# Side-chain chemistry of a minibinder against bacterial thymidylate kinase

This site on bacterial thymidylate kinase, the enzyme that phosphorylates dTMP, posed a problem of mixed chemistry. Arginines and acidic residues lay among leucines and aromatic rings, so a binder had to cover nonpolar surface while compensating any charged groups it took out of water. The starting design was a three-helix minibinder of 74 residues. All structures and binding effects described here were computed, and none was measured.

Target sequence: MRRGLFITFEGPEGAGKTTVIRAVAEHLRQRGYNVVLTREPGGTPIGDQIRTVLLSPDNNAMHPETELLLFSAARAQHVRERILPALEEGAIVLCDRFADSTLAYQGYGRGLDLPALHAITQFATGGLTPDLTILLDIDPAQGLARRRAASAQGAEWNRIDNDELALHQRVREGYLRLAAENPERWVVVDASAPVDDVIAQVIAAIEEHLKKKA

Starting binder sequence: MSEKTKRLAKYARQLVRAFVDENGEISFQLFFLLLFDPFLAIENPDSEPEEVEVAKAVVKAGFDELDKVYEERQ

In silico complex, binder last:
Amino acid sequence: MRRGLFITFEGPEGAGKTTVIRAVAEHLRQRGYNVVLTREPGGTPIGDQIRTVLLSPDNNAMHPETELLLFSAARAQHVRERILPALEEGAIVLCDRFADSTLAYQGYGRGLDLPALHAITQFATGGLTPDLTILLDIDPAQGLARRRAASAQGAEWNRIDNDELALHQRVREGYLRLAAENPERWVVVDASAPVDDVIAQVIAAIEEHLKKKA
Amino acid sequence: MSEKTKRLAKYARQLVRAFVDENGEISFQLFFLLLFDPFLAIENPDSEPEEVEVAKAVVKAGFDELDKVYEERQ
């Protein structure tokens, strides 16, 4: 039985990942593929308990290293309990965020040591690497405005603090560096385009990759 | 706004404060993890209207508190 395909989606908040992933999944299912949708933190019982630790107000001022290790622990469980079994059954796994988020946010965003993050990621994933990573790239100011509008505050652009925007710009630059370092695995898509155009571009990239596997 | 919604909004604000580390920097991964289920409820067309209303209030509380954190750092 041929191993399935592991596809991950990355990008700033407000890039439209959920909408794109749903449309891609429907397209692939109509083509007859077995598709598994997942996201991190994934729905594993152990990962859910780790999420409770991450989201407890009793755990004030959590150190960035602790946060990273807890996310990585949840990832280790998610890979072995959910992702790998689906791949071994021949499924296409579509994953909303994966280990590259750790490099982008904890590494480039917060400045944690990149060699250490690579080592932790390798251990947590057991060496599992996406076959294809879709970067939904958008200007962070635009992405944050989209997310704030979803709160019923309206579409009015309020001031974003310069420190908040700077962090998200570092994350975006980090993603673009990761994509440039591995151009055969990454596809960068302009997520500011109309959503139907974004979906079409993502589908085309996936279909091209599937042809290579045929 | 219901008492349930007020409690959930208050809890969200407490969690945003817990996401600020000892250097005054906020963890955006934890911030968006907090908002994950609310955004999912808002984006899902099958969500009940009351569920969406609660989710929107939680998202608003989270962003409002984030804004206060940054205002205090100035």

Each trial was made on the working design, meaning the best variant up to that point, and was compared with it.

## Trial 1: E25D

Binder Glu25 sat in the loop before helix 2 and only grazed target Arg110. E25D kept its charge while shortening it by one methylene. Predicted affinity was lower, and the starting sequence remained the working design.

The variant could not be placed on the target with confidence, and so faint an original contact did not explain the loss.

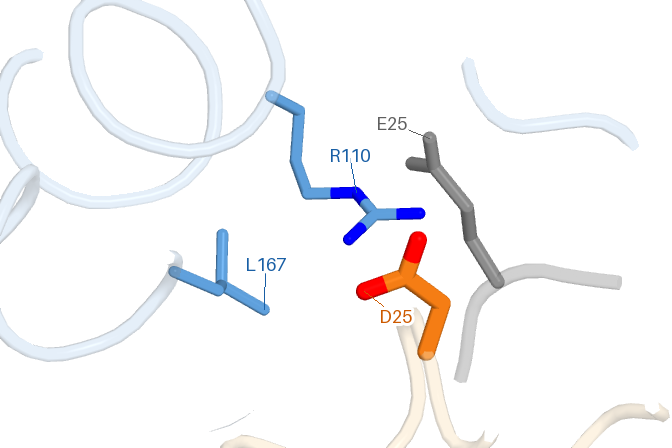
E25D near target Arg110 and Leu167, with the old side chain in gray, the new one in orange and target residues in blue. Only one of the repeated predictions is pictured each time, with dashes for its possible hydrogen bonds; only those that persist from model to model count as bonds in the text.

## Trial 2: Q29I

In helix 2, binder Gln29 lay against target Phe71 and Tyr105 and hydrogen-bonded to Gln106. Q29I replaced it with a branched hydrocarbon. The variant came out behind in the prediction and was set aside.

No reliable pose emerged. Isoleucine's side chain cannot make that hydrogen bond, and its branching may also have fitted poorly beside the two rings.

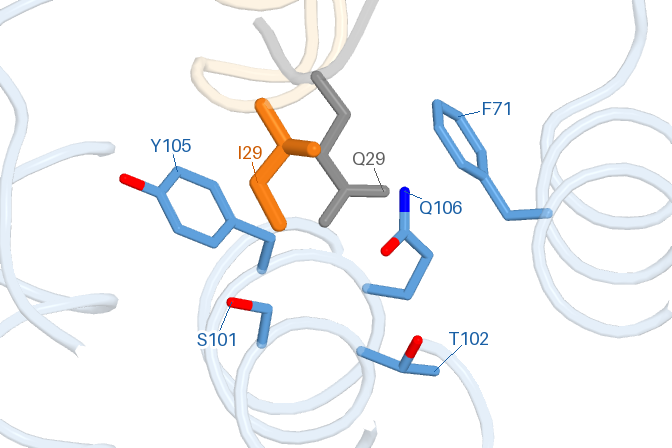
Q29I laid onto the earlier design's pose, with target Phe71, Tyr105 and Gln106.

## Trial 3: Y11K and Y70N

Two binder tyrosines changed together. Tyr11 in helix 1 had rested on target Pro57, while Tyr70 in helix 3 lay across target Asp161, Asp163 and Glu164. With Y11K and Y70N, the design was less likely to bind, by the model, and neither mutation was kept.

The binding geometry was uncertain. Losing broad aromatic surfaces plausibly cost packing, but the effect could not be assigned to either position.

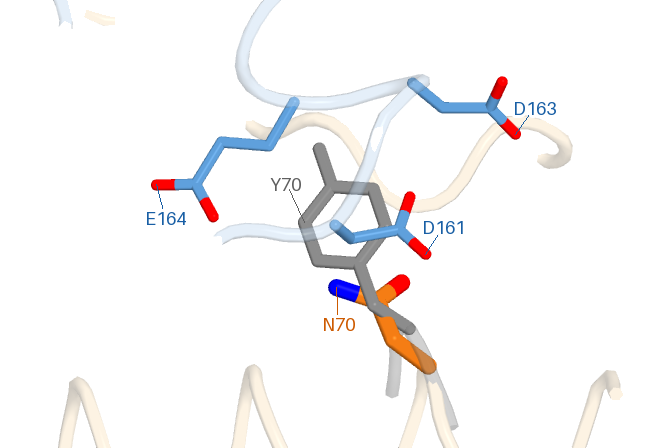
Y70N superimposed on the earlier design's pose, beside target Asp161, Asp163 and Glu164.

## Trial 4: L40D

Binder Leu40, in helix 2, made only marginal contact with target Arg22. L40D put a carboxylate in its place. Predicted affinity was much higher, and this variant became the working design.

Asp40 formed a salt bridge with target Arg22, although binder Leu33 lost a backbone hydrogen bond to target Arg51. The likely benefit was that an underused hydrophobic group gave way to a charge that complemented a basic part of the site.

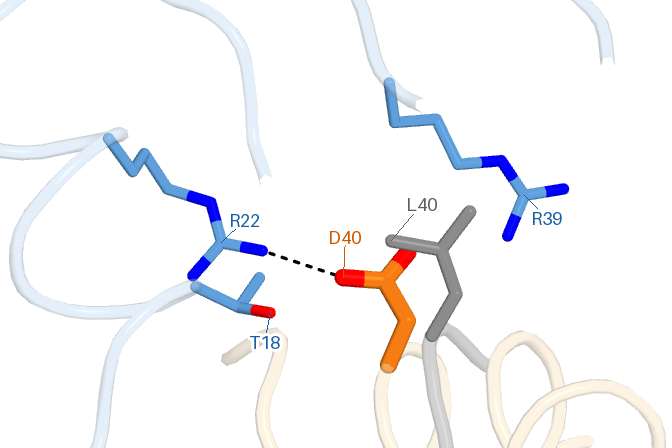
L40D with target Thr18, Arg22 and Arg39.

## Trial 5: L15T

From helix 1, binder Leu15 covered target Leu55, Ser56 and Pro57. L15T introduced a smaller, partly polar side chain. It came out ahead in the prediction and was carried forward alongside L40D.

Thr15 touched only target Leu55, while binder Phe32 gained contact with target Arg147. A smaller residue may have let the binder settle differently, though the local contacts alone did not account for the gain.

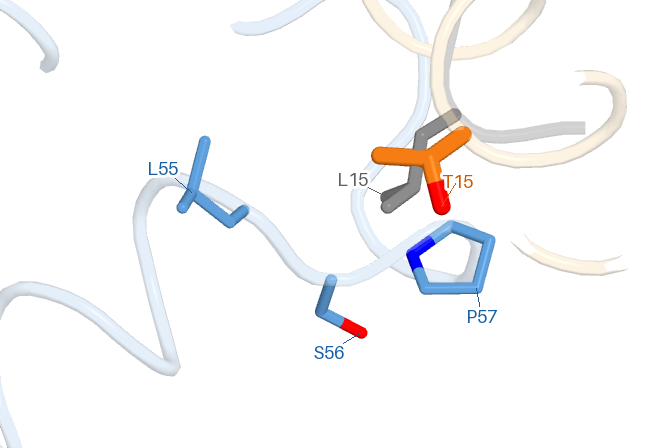
L15T beside target Leu55, Ser56 and Pro57.

## Trial 6: A18I and F32Y

Binder Ala18 in helix 1 touched target Pro57 and shared a main-chain hydrogen bond with target Ala61. Binder Phe32 in helix 2 nestled against target Glu13, Leu144 and Arg147. A18I and F32Y enlarged both side chains. Predicted affinity was much lower, so the pair was dropped.

The model gave no trustworthy arrangement for this complex. Isoleucine might have crowded the close backbone approach, or the tyrosine hydroxyl might have lacked room or a partner. Neither mutation was tested alone.

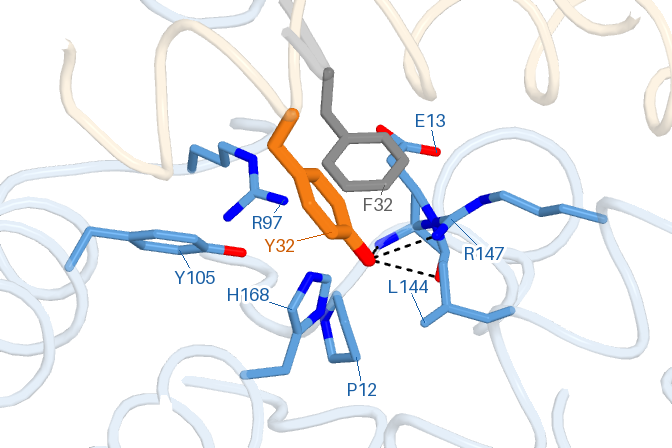
F32Y among target residues including Glu13, Arg97, Leu144 and Arg147.

## Trial 7: S27D and F36E

Binder Ser27, just before helix 2, hydrogen-bonded to target Glu67, and binder Phe36, within that helix, leaned on target Arg39. S27D and F36E made both positions acidic. The variant was more likely to bind, by the model, and both mutations joined the working design.

Asp27 formed a salt bridge with target Arg110, and Glu36 formed bridges with target Arg39 and Arg51. Each also approached a target acid, Glu67 and Asp96 respectively. Nearby, binder Asp37 lost its bridge to target Arg51, while binder Asp40 switched from target Arg22 to Arg39 and gained a hydrogen bond to Thr18. The new attractions probably outweighed the repulsions, but the credit belonged to the pair.

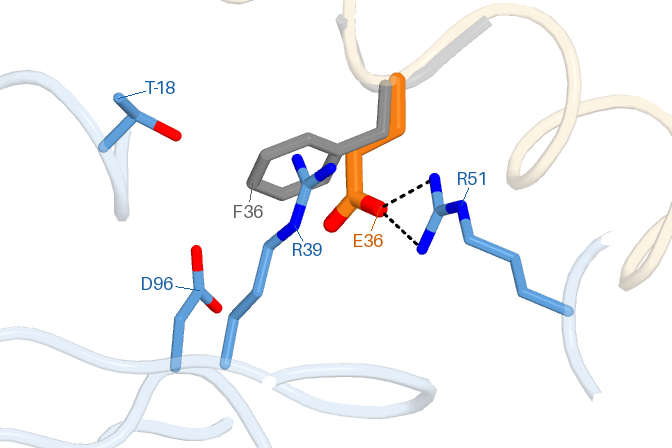
F36E with target Thr18, Arg39, Arg51 and Asp96.

## Trial 8: F19L

In the working design, Phe19 of binder helix 1 only brushed target Leu54 and Leu55. F19L reduced its size and kept it hydrophobic. Predicted affinity was essentially unchanged, and phenylalanine stayed.

Leu19 had no persistent target contact. Binder Tyr11 and Thr15 gained hydrogen bonds to the backbone of target Leu55, and a few packing contacts changed. The ring apparently contributed little that small adjustments could not replace.

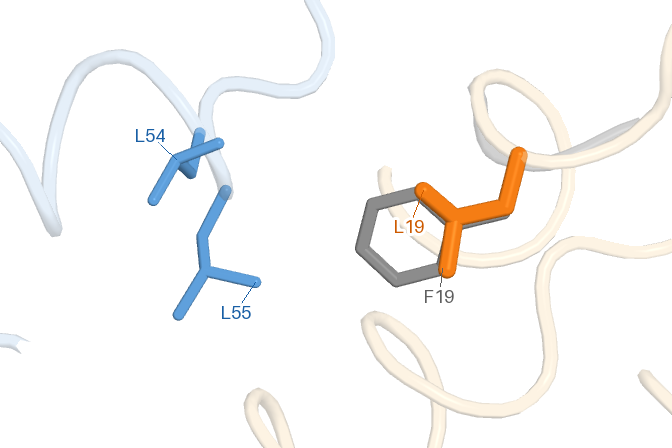
F19L near target Leu54 and Leu55.

## Trial 9: F39Y

Binder Phe39 in helix 2 rested against target Arg147 and Ala150. F39Y added a hydroxyl to the ring. The variant came out about level in the prediction and was not adopted.

Tyr39 kept both contacts and hydrogen-bonded to the backbone of target Arg147, while binder Asp40 and Ile42 lost some packing. The new bond may merely have repaid those losses and the cost of taking the hydroxyl out of water.

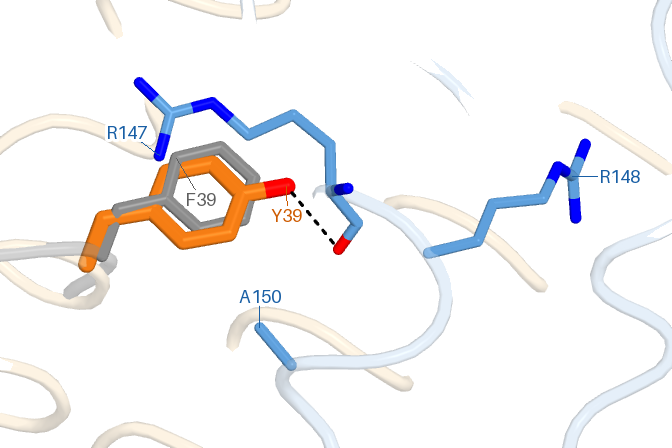
F39Y with target Arg147, Arg148 and Ala150.

## Trial 10: Y11F and Q29F

Y11F removed the hydroxyl from binder Tyr11, which lay on target Pro57. Q29F put a ring where binder Gln29 met target Phe71, Tyr105 and Gln106. This variant fell far behind in the prediction, leaving the working design as it was.

Phe11 still touched target Pro57. Phe29 contacted target Glu67, Phe71, Tyr105 and Arg110, but the hydrogen bond to Gln106 was gone. The pose shifted, and binder Leu30 lost contact with target Leu54 and Glu67. Given the Q29I result, position 29 was the likelier cause, although this trial did not isolate it.

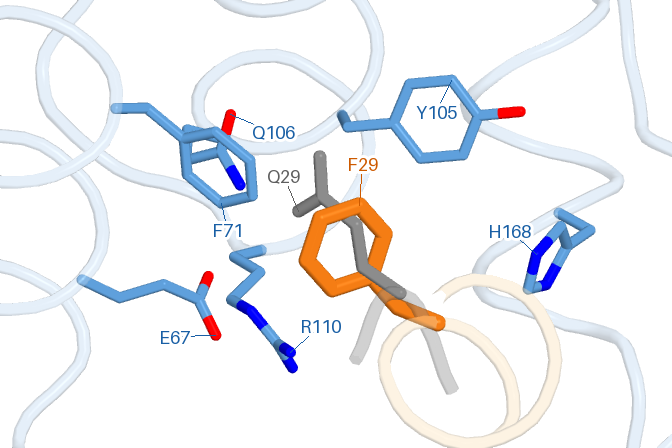
Q29F among target Glu67, Phe71, Tyr105, Gln106 and Arg110.

## Trial 11: K60R

Binder Lys60 in helix 3 lay against target Gln153. K60R preserved the positive charge in a broader group. The design was about as likely to bind as before, by the model, and lysine was retained.

Arg60 just skimmed target Ser151. Neither residue formed a salt bridge with the target, which suggested that little depended on this contact.

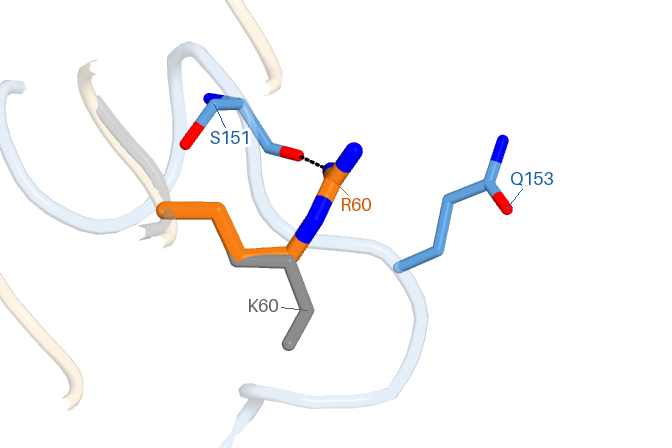
K60R near target Ser151 and Gln153.

## Trial 12: L33M

Binder Leu33 in helix 2 sat among target Pro41, Arg51, Leu55 and Phe71. L33M substituted a longer, more flexible hydrophobic chain. Predicted affinity held steady, and the working design kept leucine.

Met33 preserved those contacts, reached target Leu54 and made a backbone hydrogen bond to Arg51. The pocket seemed to accept either residue, with methionine's extra contacts perhaps offset by the cost of ordering its chain.

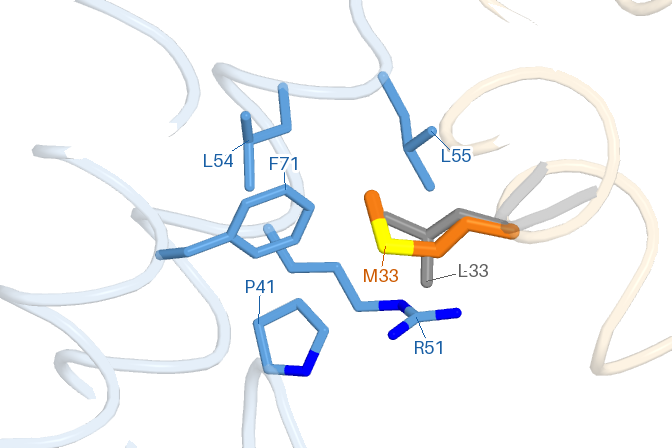
L33M with target Pro41, Arg51, Leu54, Leu55 and Phe71.

## Trial 13: D37G

Binder Asp37 in helix 2 formed a salt bridge with target Arg39. D37G removed the side chain altogether. The prediction put the two designs roughly even, and the mutation was not carried forward.

Gly37 made no lasting contact with the target. The bridge may have been redundant, since binder Glu36 and Asp40 also engaged target Arg39. Glu36 also lost its close approach to target Asp96, possibly easing some repulsion.

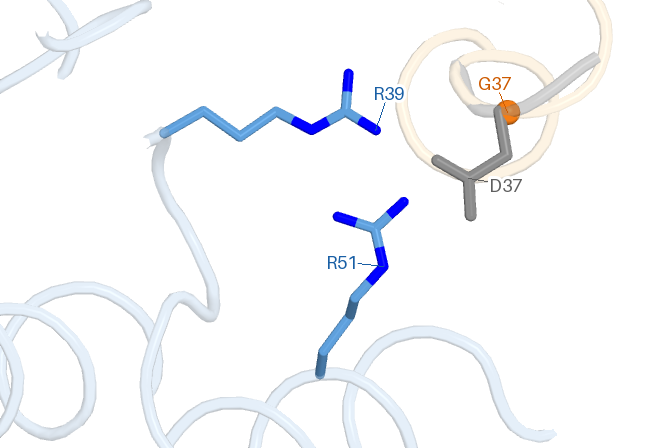
D37G beside target Arg39 and Arg51.

## Trial 14: Q29H

Q29H placed a polar ring where binder Gln29 contacted target Phe71 and Tyr105 and hydrogen-bonded to Gln106. The variant was far less likely to bind, by the model, and was discarded.

In a shifted pose, His29 hydrogen-bonded to target Glu13, lay against Arg97 and Tyr105, and made a backbone hydrogen bond to His168. Binder Phe28 lost contact with target Glu164 and Leu167. Polarity alone was apparently insufficient. Together with the isoleucine and phenylalanine variants, this suggested a need for glutamine's particular reach and amide geometry.

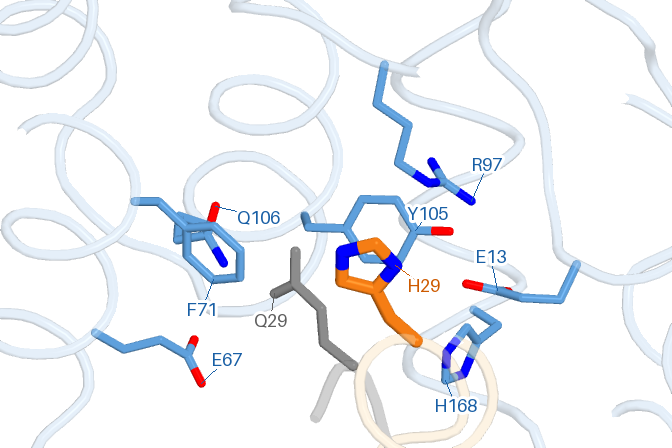
Q29H with target Glu13, Phe71, Arg97, Tyr105, Gln106 and His168.

## Trial 15: F28L

At the start of helix 2, binder Phe28 covered target Glu164, Leu167 and His168. F28L exchanged its ring for an aliphatic group. Predicted affinity was about the same, so phenylalanine remained.

Leu28 touched the same target residues, and binder Tyr70 regained packing against target Glu164. Hydrophobic coverage seemed to matter more here than aromaticity.

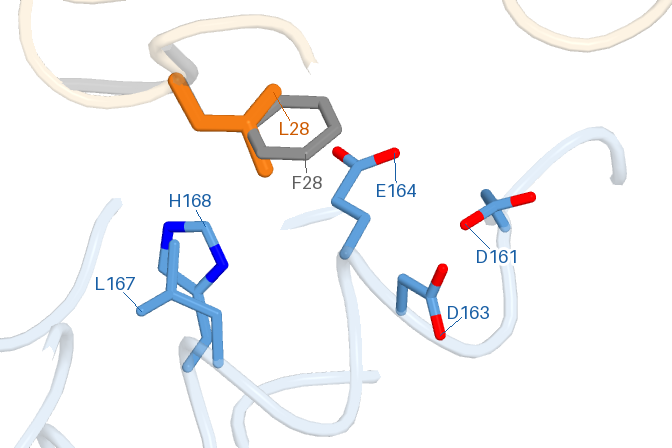
F28L near target Glu164, Leu167 and His168.

## Trial 16: F32R

Binder Phe32 was surrounded by target Glu13, Leu144, Arg147 and His168. F32R brought a positive charge into this mixed environment. It came out behind in the prediction and was not kept.

Arg32 touched target Glu13 without forming a salt bridge and lay against the like-charged Arg97. Repulsion and the loss of the ring's other contacts probably outweighed gains elsewhere, including a restored bridge from binder Asp37 to target Arg51.

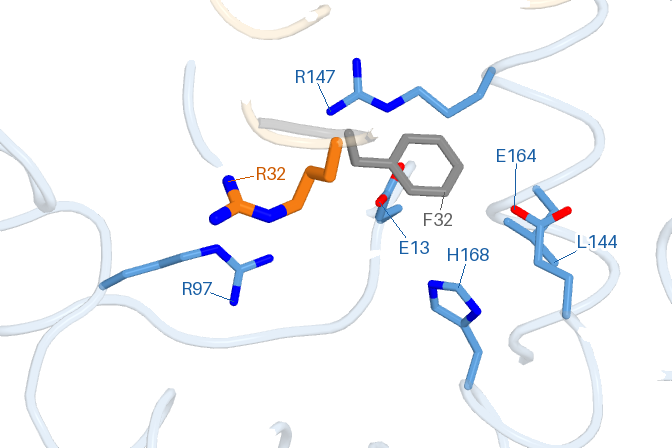
F32R among target Glu13, Arg97, Leu144, Arg147 and His168.

## The design with L15T, S27D, F36E and L40D

The best variant overall was the working design from trial 7. Its predicted affinity was much higher than that of the starting sequence, and its interface was modelled with confidence.

Final binder sequence: MSEKTKRLAKYARQTVRAFVDENGEIDFQLFFLLLEDPFDAIENPDSEPEEVEVAKAVVKAGFDELDKVYEERQ

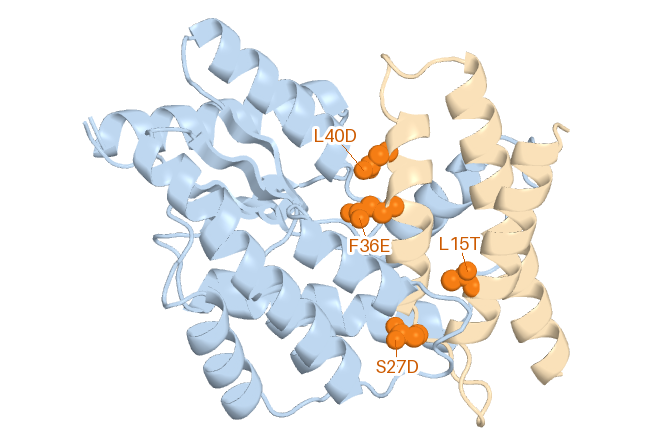
The whole final complex, with the target in pale blue, the binder in pale orange and the side chains changed by L15T, S27D, F36E and L40D as orange spheres.

## What the predictions favored at this site

Binder helix 2 carried most of the interface. The predictions favored glutamine at position 29, bonded to target Gln106, amid hydrophobic side chains at binder positions 28, 30, 32 and 33. Phenylalanine fared best at 32, whereas leucine at 28, methionine at 33 and tyrosine at 39 were tolerated.

They also favored acids facing the target's arginines. Binder Asp40 was the clearest case, and Asp27 and Glu36 helped when introduced together. With those present, the acid at position 37 was dispensable.

On the flanks, threonine was preferred to leucine at binder position 15, while conservative changes at 19 and 60 made little difference. Binder Phe63 and the salt bridges from Glu43, Asp67 and Arg73 belonged to the modelled interface but were never varied.

By these predictions, the changes to avoid were replacing binder Gln29, placing a positive charge at position 32 beside target Arg97, and shortening binder Glu25. Removing the rings at binder positions 11 and 70 and enlarging positions 18 and 32 were also disfavored, each tested only as a pair.